Notes on a minibinder against a bacterial DUF5067 domain-containing protein

The surface that the binder covered on this bacterial DUF5067 domain-containing protein took in a helix bearing aromatic and acidic side chains, a neighboring loop containing methionines, and a hydrophobic stretch near the N-terminus. The 91-residue binder faced it mainly with helix 3. All structures and binding effects here were computed, and none was measured.

Target sequence: MKKIVLLGLGIVFLSGCTSNNNETSNSSSQEKDSVSTPHSVATTVSESSSESEAAGVTFENTTLTTPEGIFTLTGSKSNESEDGDKSIFVTFDYKNTTEENQNLEFLIWDYFDAKQIFPDTTESLNYLMYMDDFAYYDLYEKTQVEINPGATVQAGYGFLLKDADYPLIIDFMEDPSTPIGRIEYDY

Starting binder sequence: GKKEEALRKVREVMKQIAELFPEVDPDFLEEVKEEILERLEEIPMSLSSRERLEKARNIKRDIYKKVKKVGHDELVEAIIQLFDFIKEALA

Predicted starting complex, target first:
């Protein structure tokens, strides 16, 4: 894959390879940690009404298998910021099963649909940035770098709740419109 | 200010992207540009640098998902690069 040369900005990239930039930042969320196992409700019960037969994406138990690798959900941490914002940091193992470097943040954006379902609305959630003073920064950082072929890492990613009385819901997506599994996390 | 620099980068880079990818529907690229501009305008400049960058990353995620549906890997990379410049401007 060739890099784009954006001449008007004075930056020149010339390459036959893919390169990913990662954001790195911390949230100062250290009030309380709660470890929860993934709350798997009706796992695979609503198999996507798939017109696309198993396009290489499957979800069973707590394991998401994709063409780019295998995610195993391992738990979560509940956090509260100094401003009182409540969030859940979801943890997982990831194995890169390909021969190419992989960027976990983009895979999460591709395959995880994070939301909260309220009586009247379903609302997408913002994703958090963390600084290196975050207790689980080593896990977060794995989502901000490339993962080498064949490697397995422990990682995590944070989601800002709109209302901590409702669970974080992650739908796992076969494609942008086809959910194939769901995990719920309680604050 | 920082917001005006970010808006300028969006206009400049989206013009270059439209020129580099004539095969992509120009109405789609205009829609993407306008969404980015509108959402950047909405970021309160009273926020800390970290909070502004966090909001920019959530815009990046939404635009990335929209552009990826086109199925054009080089376009996706150009959009990612645009957001690197936006982050530099907002920092």
């Amino acid at each position: 894959m060739k890099k784009i040369v954006l001449l008007g900005l004075g930056i020149v990239f010339l390459s036959g390879c893919t390169s990913n930039n990662n954001e790195t930042s911390n949230s100062s969320s250290q009030e309380k940690d709660s470890v929860s196992t993934p709350h798997s409700v009706a796992t695979t019960v609503s198999e996507s009404s798939s017109e696309s037969e198993a396009a290489g994406v499957t979800f069973e138990n707590t394991t998401l298998t994709t063409p780019e690798g295998i995610f195993t959900l391992t738990g979560s941490k509940s956090n509260e910021s100094e401003d009182g914002d409540k969030s859940i940091f979801v943890t997982f193992d990831y194995k890169n099963t390909t021969e190419e470097n992989q960027n976990l943040e983009f895979l999460i954006w591709d395959y995880f649909d994070a939301k909260q379902i309220f009586p009247d609305t379903t609302e997408s959630l913002n994703y958090l940035m963390y600084m290196d003073d975050f207790a689980y920064y080593d896990l977060y950082e794995k989502t901000q770098v490339e993962i080498n072929p064949g490697a397995t890492v422990q990682a995590g990613y944070g989601f800002l709740l709109k209302d901590a009385d409702y669970p974080l819901i992650i739908d796992f997506m076969e494609d942008p419109s086809t959910p194939i599994g769901r995990i719920e996390y309680d604050y | 200010g920082k917001k005006e620099e970010a808006l300028r980068k969006v206009r400049e880079v989206m013009k270059q992207i439209a020129e580099l990818f004539p095969e992509v529907d120009p109405d789609f690229l205009e829609e993407v540009k306008e969404e980015i501009l509108e959402r950047l305008e909405e970021i309160p400049m009273s926020l800390s640098s970290r909070e502004r960058l966090e909001k920019a990353r959530n815009i990046k995620r939404d635009i990335y998902k929209k552009v990826k549906k086109v199925g054009h890997d080089e376009l996706v990379e150009a959009i990612i690069q645009l957001f690197d410049f936006i982050k530099e401007a907002l920092a």

Round 1 changed E to V at position 54, in binder helix 3. The glutamate had rested against target L128 and M129 and hydrogen-bonded to the M129 backbone. With valine present, the binder's predicted hold loosened greatly, and the starting design remained the best design so far. No reliable pose emerged, possibly because valine lacked glutamate's charge and reach.

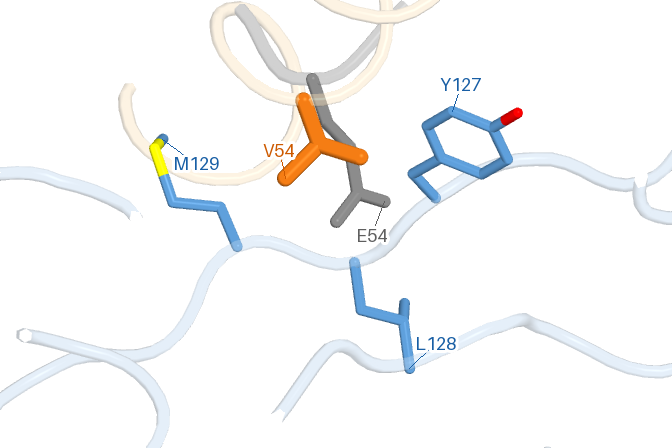
E to V at binder position 54, with the old side chain in gray, the new one in orange, and target Y127, L128 and M129 in blue. Throughout, dashed lines are the polar contacts of just the one model drawn; the text follows the consensus of the predictions, so the two can differ.

Round 2 changed Q to E at position 16 (helix 1) and Q to R at position 81 (helix 4). The first glutamine had grazed target L6 through L9, and the second target L6 and F13. Relative to the best design so far, predicted binding deteriorated. Binder E16 met target L7 and binder R81 hydrogen-bonded to the target V12 backbone, but the pose moved. Binder L53 lost target M129 and binder R57 lost its bond to target Y127, which may have outweighed the gains.

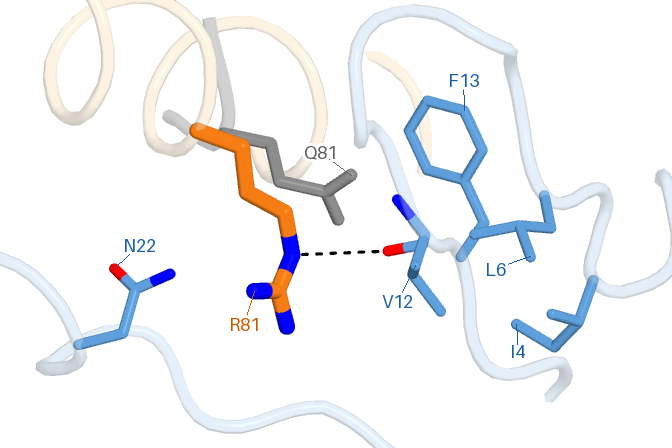
Q to R at position 81, with target I4, L6, V12 and F13.

Round 3 changed E to H at position 54, beside target L128 and M129, and R to Q at position 57, a helical turn away. The arginine had formed a salt bridge with target E105, lain against W109 and M129, and hydrogen-bonded to Y140 and the Y127 and L128 backbone. The computed effect on binding was detrimental. No dependable pose was obtained, and neither replacement could be blamed alone.

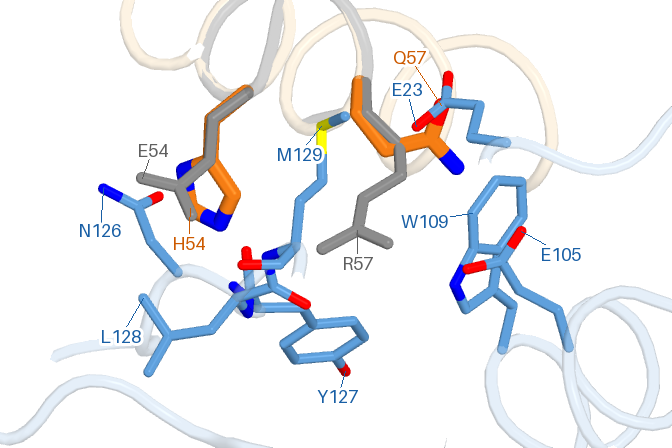
E to H at position 54 and R to Q at position 57, laid onto the earlier pose, with target E105, W109 and N126 through M129.

Round 4 changed E to I at position 54 and K to T at position 69, both in helix 3. The glutamate had held the target M129 backbone, and the lysine had touched target P176. With this pair present, the modelled hold weakened sharply. The binder could not be placed with confidence, and the valine result suggested that losing the glutamate might suffice to explain this.

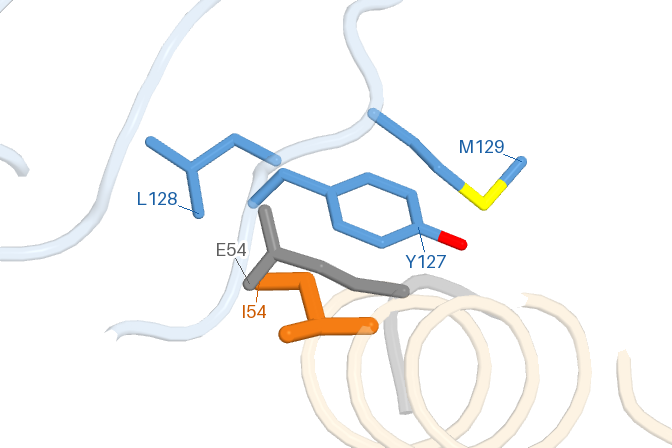
E to I at position 54, with target Y127, L128 and M129.

Round 5 changed E to F at position 12 (helix 1) and K to F at position 65 (helix 3). The glutamate had brushed target G8 and L9, while the lysine had leaned on target W109 and hydrogen-bonded to its backbone. Against the best design so far, predicted binding fell steeply. The pose was uncertain. A phenylalanine side chain could not supply the lysine's hydrogen bond, which may have contributed.

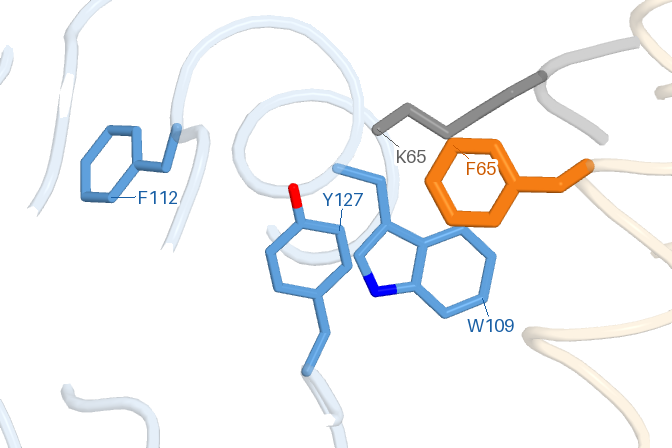
K to F at position 65, with target W109, F112 and Y127.

Round 6 changed R to L at position 50 and Y to V at position 64, both in helix 3. The arginine had touched target M131, and the tyrosine had nestled among target F106, W109 and D110, hydrogen-bonding to the last. The predicted effect on binding was strongly detrimental. No trustworthy pose remained. Losing the tyrosine's ring and hydroxyl was a plausible cause, though not tested alone.

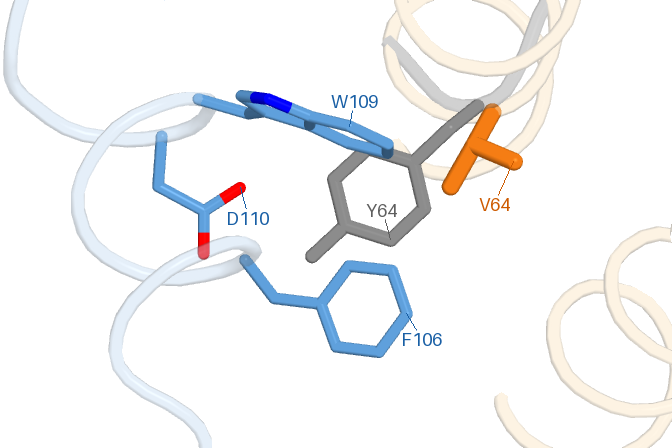
Y to V at position 64, laid onto the earlier pose, with target F106, W109 and D110.

Round 7 changed E to Y at position 77, in helix 4, where the glutamate had only skimmed target K2. With tyrosine there, the expected hold loosened greatly. No reliable pose was found, and the faint original contact did not explain so large a loss.

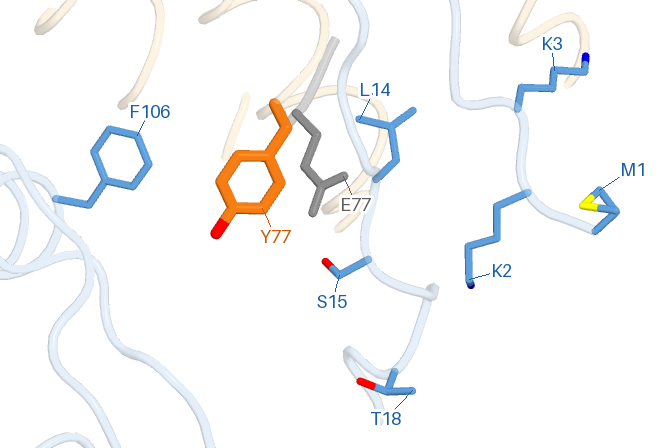
E to Y at position 77, with target M1, K2, K3 and F106.

Round 8 changed E to V at position 77, near target K2, and F to T at position 85, where a helix 4 ring had rested on target L9. Compared with the best design so far, computed binding declined. Binder V77 grazed target I4, and binder T85 kept no lasting contact. Binder R57 traded its hydrogen bond to target Y127 for one to Q144. Either the lost charge or the lost ring could have been responsible.

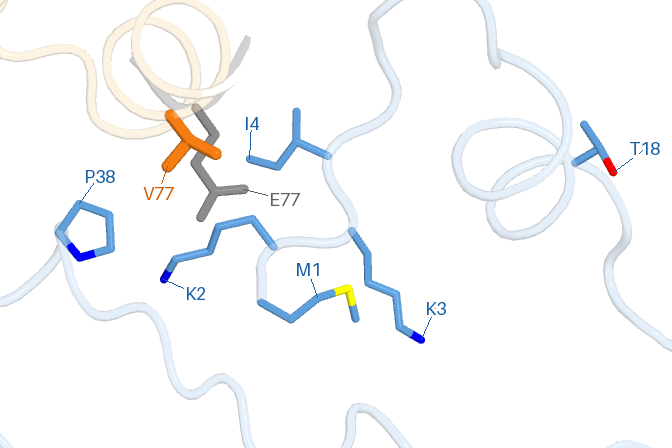
E to V at position 77, with target K2, K3 and I4.

Round 9, still working from the starting design, changed E to K at position 51 and K to A at position 69, both in helix 3. The glutamate had sat close to the similarly charged target D83, and the lysine against target P176. The predicted effect on binding was strongly favorable, and this became the best design so far. Binder K51 formed a salt bridge with target D83, while binder A69 had no stable partner and binder R57 lost its bond to target Y127. Turning repulsion into attraction was a likely reason, although the two replacements were not separated.

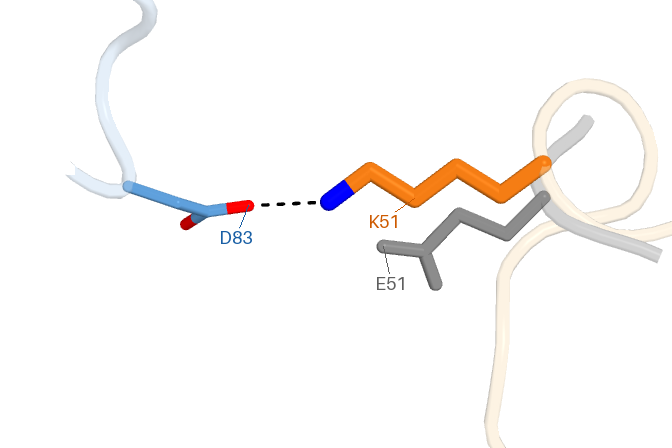
E to K at position 51, with target D83.

Round 10 changed R to Y at position 61 (helix 3) and F to L at position 85. The arginine had lain against target W109 and Y127 and hydrogen-bonded to the L125 backbone, and the phenylalanine had covered target L9 and I11. With both replacements present, the predicted hold slackened severely. The pose was unresolved, so the loss of arginine's long hydrogen-bonding side chain was only one possible cause.

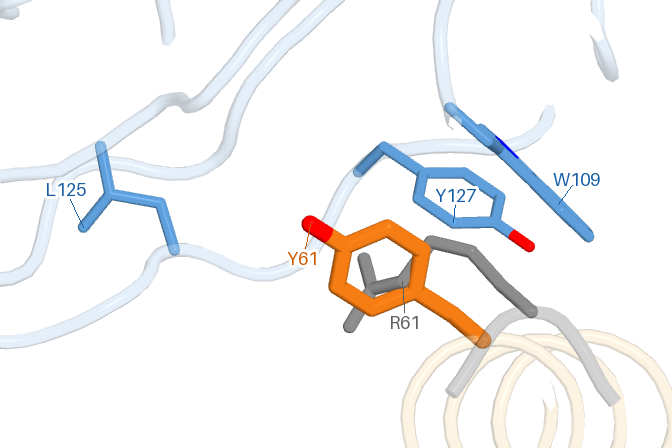
R to Y at position 61, with target W109, L125 and Y127.

Round 11 changed E to Q at position 54, putting an amide where the acid had met target L128 and M129. Relative to the best design so far, modelled binding deteriorated greatly. The glutamine kept target L128 and the M129 backbone bond but no longer packed against M129. The pose shifted, bringing binder Q81 and F85 to target L6. A similar shape and a hydrogen bond were apparently not enough without the charge.

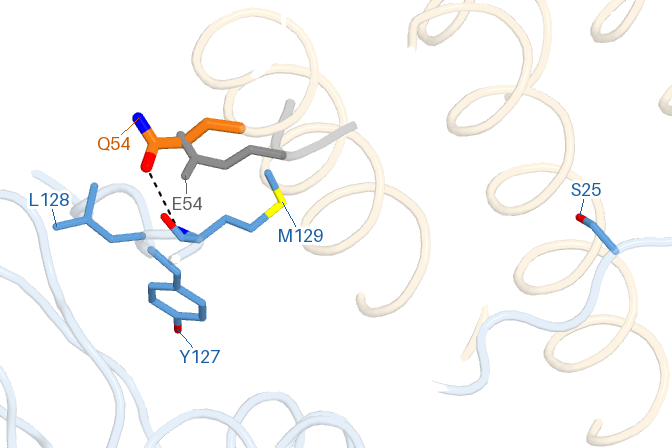
E to Q at position 54, with target Y127, L128 and M129.

Round 12 changed E to K at position 54, reversing the charge that had faced target L128 and M129. The computed effect on binding was severely detrimental. No credible pose resulted. Like the other replacements here, this suggested a need for the carboxylate, perhaps as a strong acceptor for the target's backbone NH.

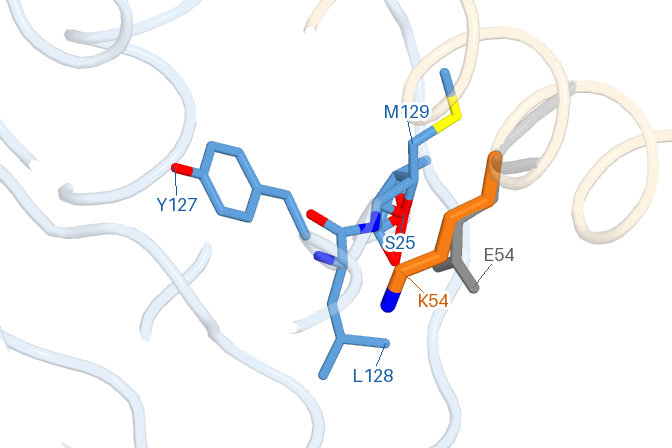
E to K at position 54, laid onto the earlier pose, with target Y127, L128 and M129.

Round 13 changed R to F at position 50, where the arginine had rested on target M131. With phenylalanine present, the predicted hold tightened, and the replacement was carried forward. The ring spread across target M129, Y130 and M131, a nonpolar patch that probably suited it better than a charge. As the pose adjusted, binder K65 formed a salt bridge with target D113 and binder Q81 reached target F13, while binder L53 eased off target M129. Binder R57 gained a backbone hydrogen bond with target Y127 but lost W109 and L128.

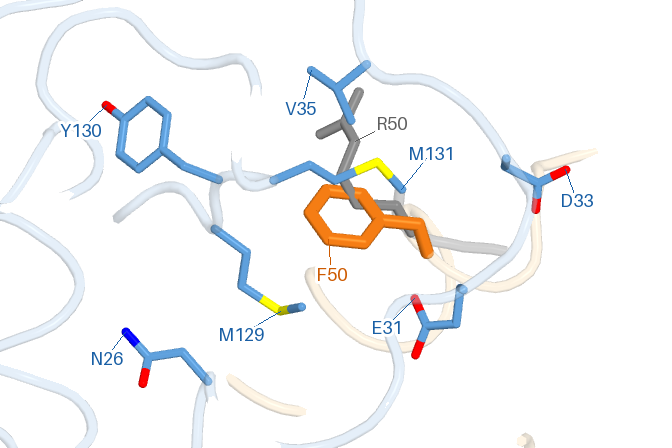
R to F at position 50, with target M129, Y130 and M131.

Round 14 changed L to K at position 53 and R to L at position 57, both in helix 3. The old leucine had grazed target M129, and the arginine had engaged target E105, Y127, M129 and Q144. Predicted binding stayed about level with the best design so far, which was retained. Both new side chains lay on target M129 in a shifted pose, and the leucine also met W109. Binder K65 exchanged its target D113 salt bridge for contact with W109. Added packing may have offset the lost polar bonds.

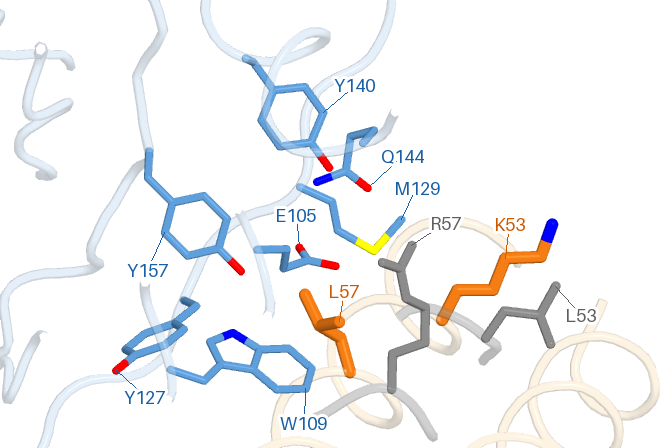
L to K at position 53 and R to L at position 57, with target E105, W109, Y127, M129 and Q144.

Round 15 changed S to N at position 48, a binder loop residue with no persistent target contact. The predicted effect on binding was strongly detrimental. The asparagine found no partner either, but the pose moved. Binder Q81 and F85 lost target F13 and I11, while binder R57, K65 and F85 gained target Y140, W109 and L6, respectively. These exchanges did not explain the size of the loss.

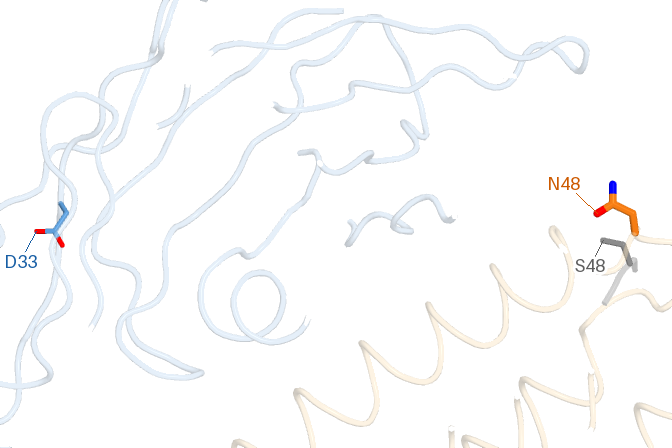
S to N at position 48, with target D33.

Round 16 changed K to V at position 9 (helix 1) and R to N at position 57. The lysine had leaned on target L9, and the arginine had paired with target E105 and contacted Y127, M129 and Q144. With both present, the modelled hold tightened, and the pair was kept. Binder N57 retained only target Y127 and M129, and binder V9 brushed target L6. In the shifted pose, binder V13 and I17 settled on target I4, and binder Q16 hydrogen-bonded to the target V5 backbone. Closer seating of helix 1 may have helped, but neither replacement could be credited alone.

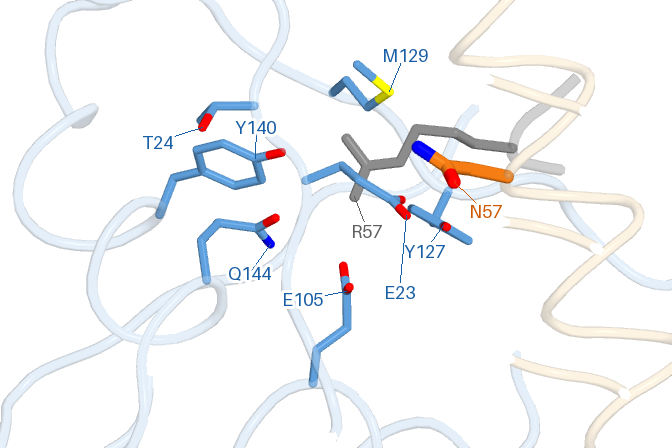
R to N at position 57, with target E105, Y127, M129 and Q144.

The round 16 design was the best overall, with a confidently modelled interface and predicted binding far better than at the start. It carried K to V at position 9, R to F at 50, E to K at 51, R to N at 57 and K to A at 69.

Final binder sequence: GKKEEALRVVREVMKQIAELFPEVDPDFLEEVKEEILERLEEIPMSLSSFKRLEKANNIKRDIYKKVKAVGHDELVEAIIQLFDFIKEALA

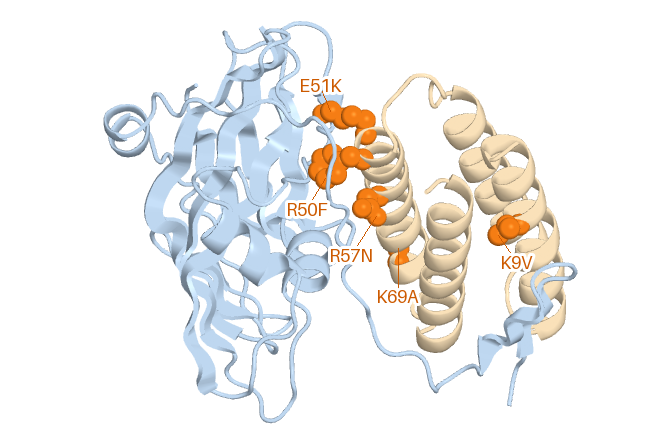
The final complex, with the target in pale blue, the binder in pale orange, and side chains that differ from the start as orange spheres.

The predictions favored an interface carried by binder helix 3, with an aromatic ring at position 50 over target M129 through M131, glutamate at 54 against the target M129 backbone, and probably a positive charge at 51 opposite target D83. They also favored keeping binder R61, Y64 and K65, which combined packing and hydrogen bonds around target W109, although each was replaced only within a pair. Position 57 accepted asparagine or leucine in the pairs tried, and nonpolar helix 1 residues at 13 and 17 covered target I4 in the best design. The predictions argued against every replacement tried at 54, asparagine at 48 and tyrosine at 77, and less certainly against giving up phenylalanine at 85 or leaving an acid beside target D83.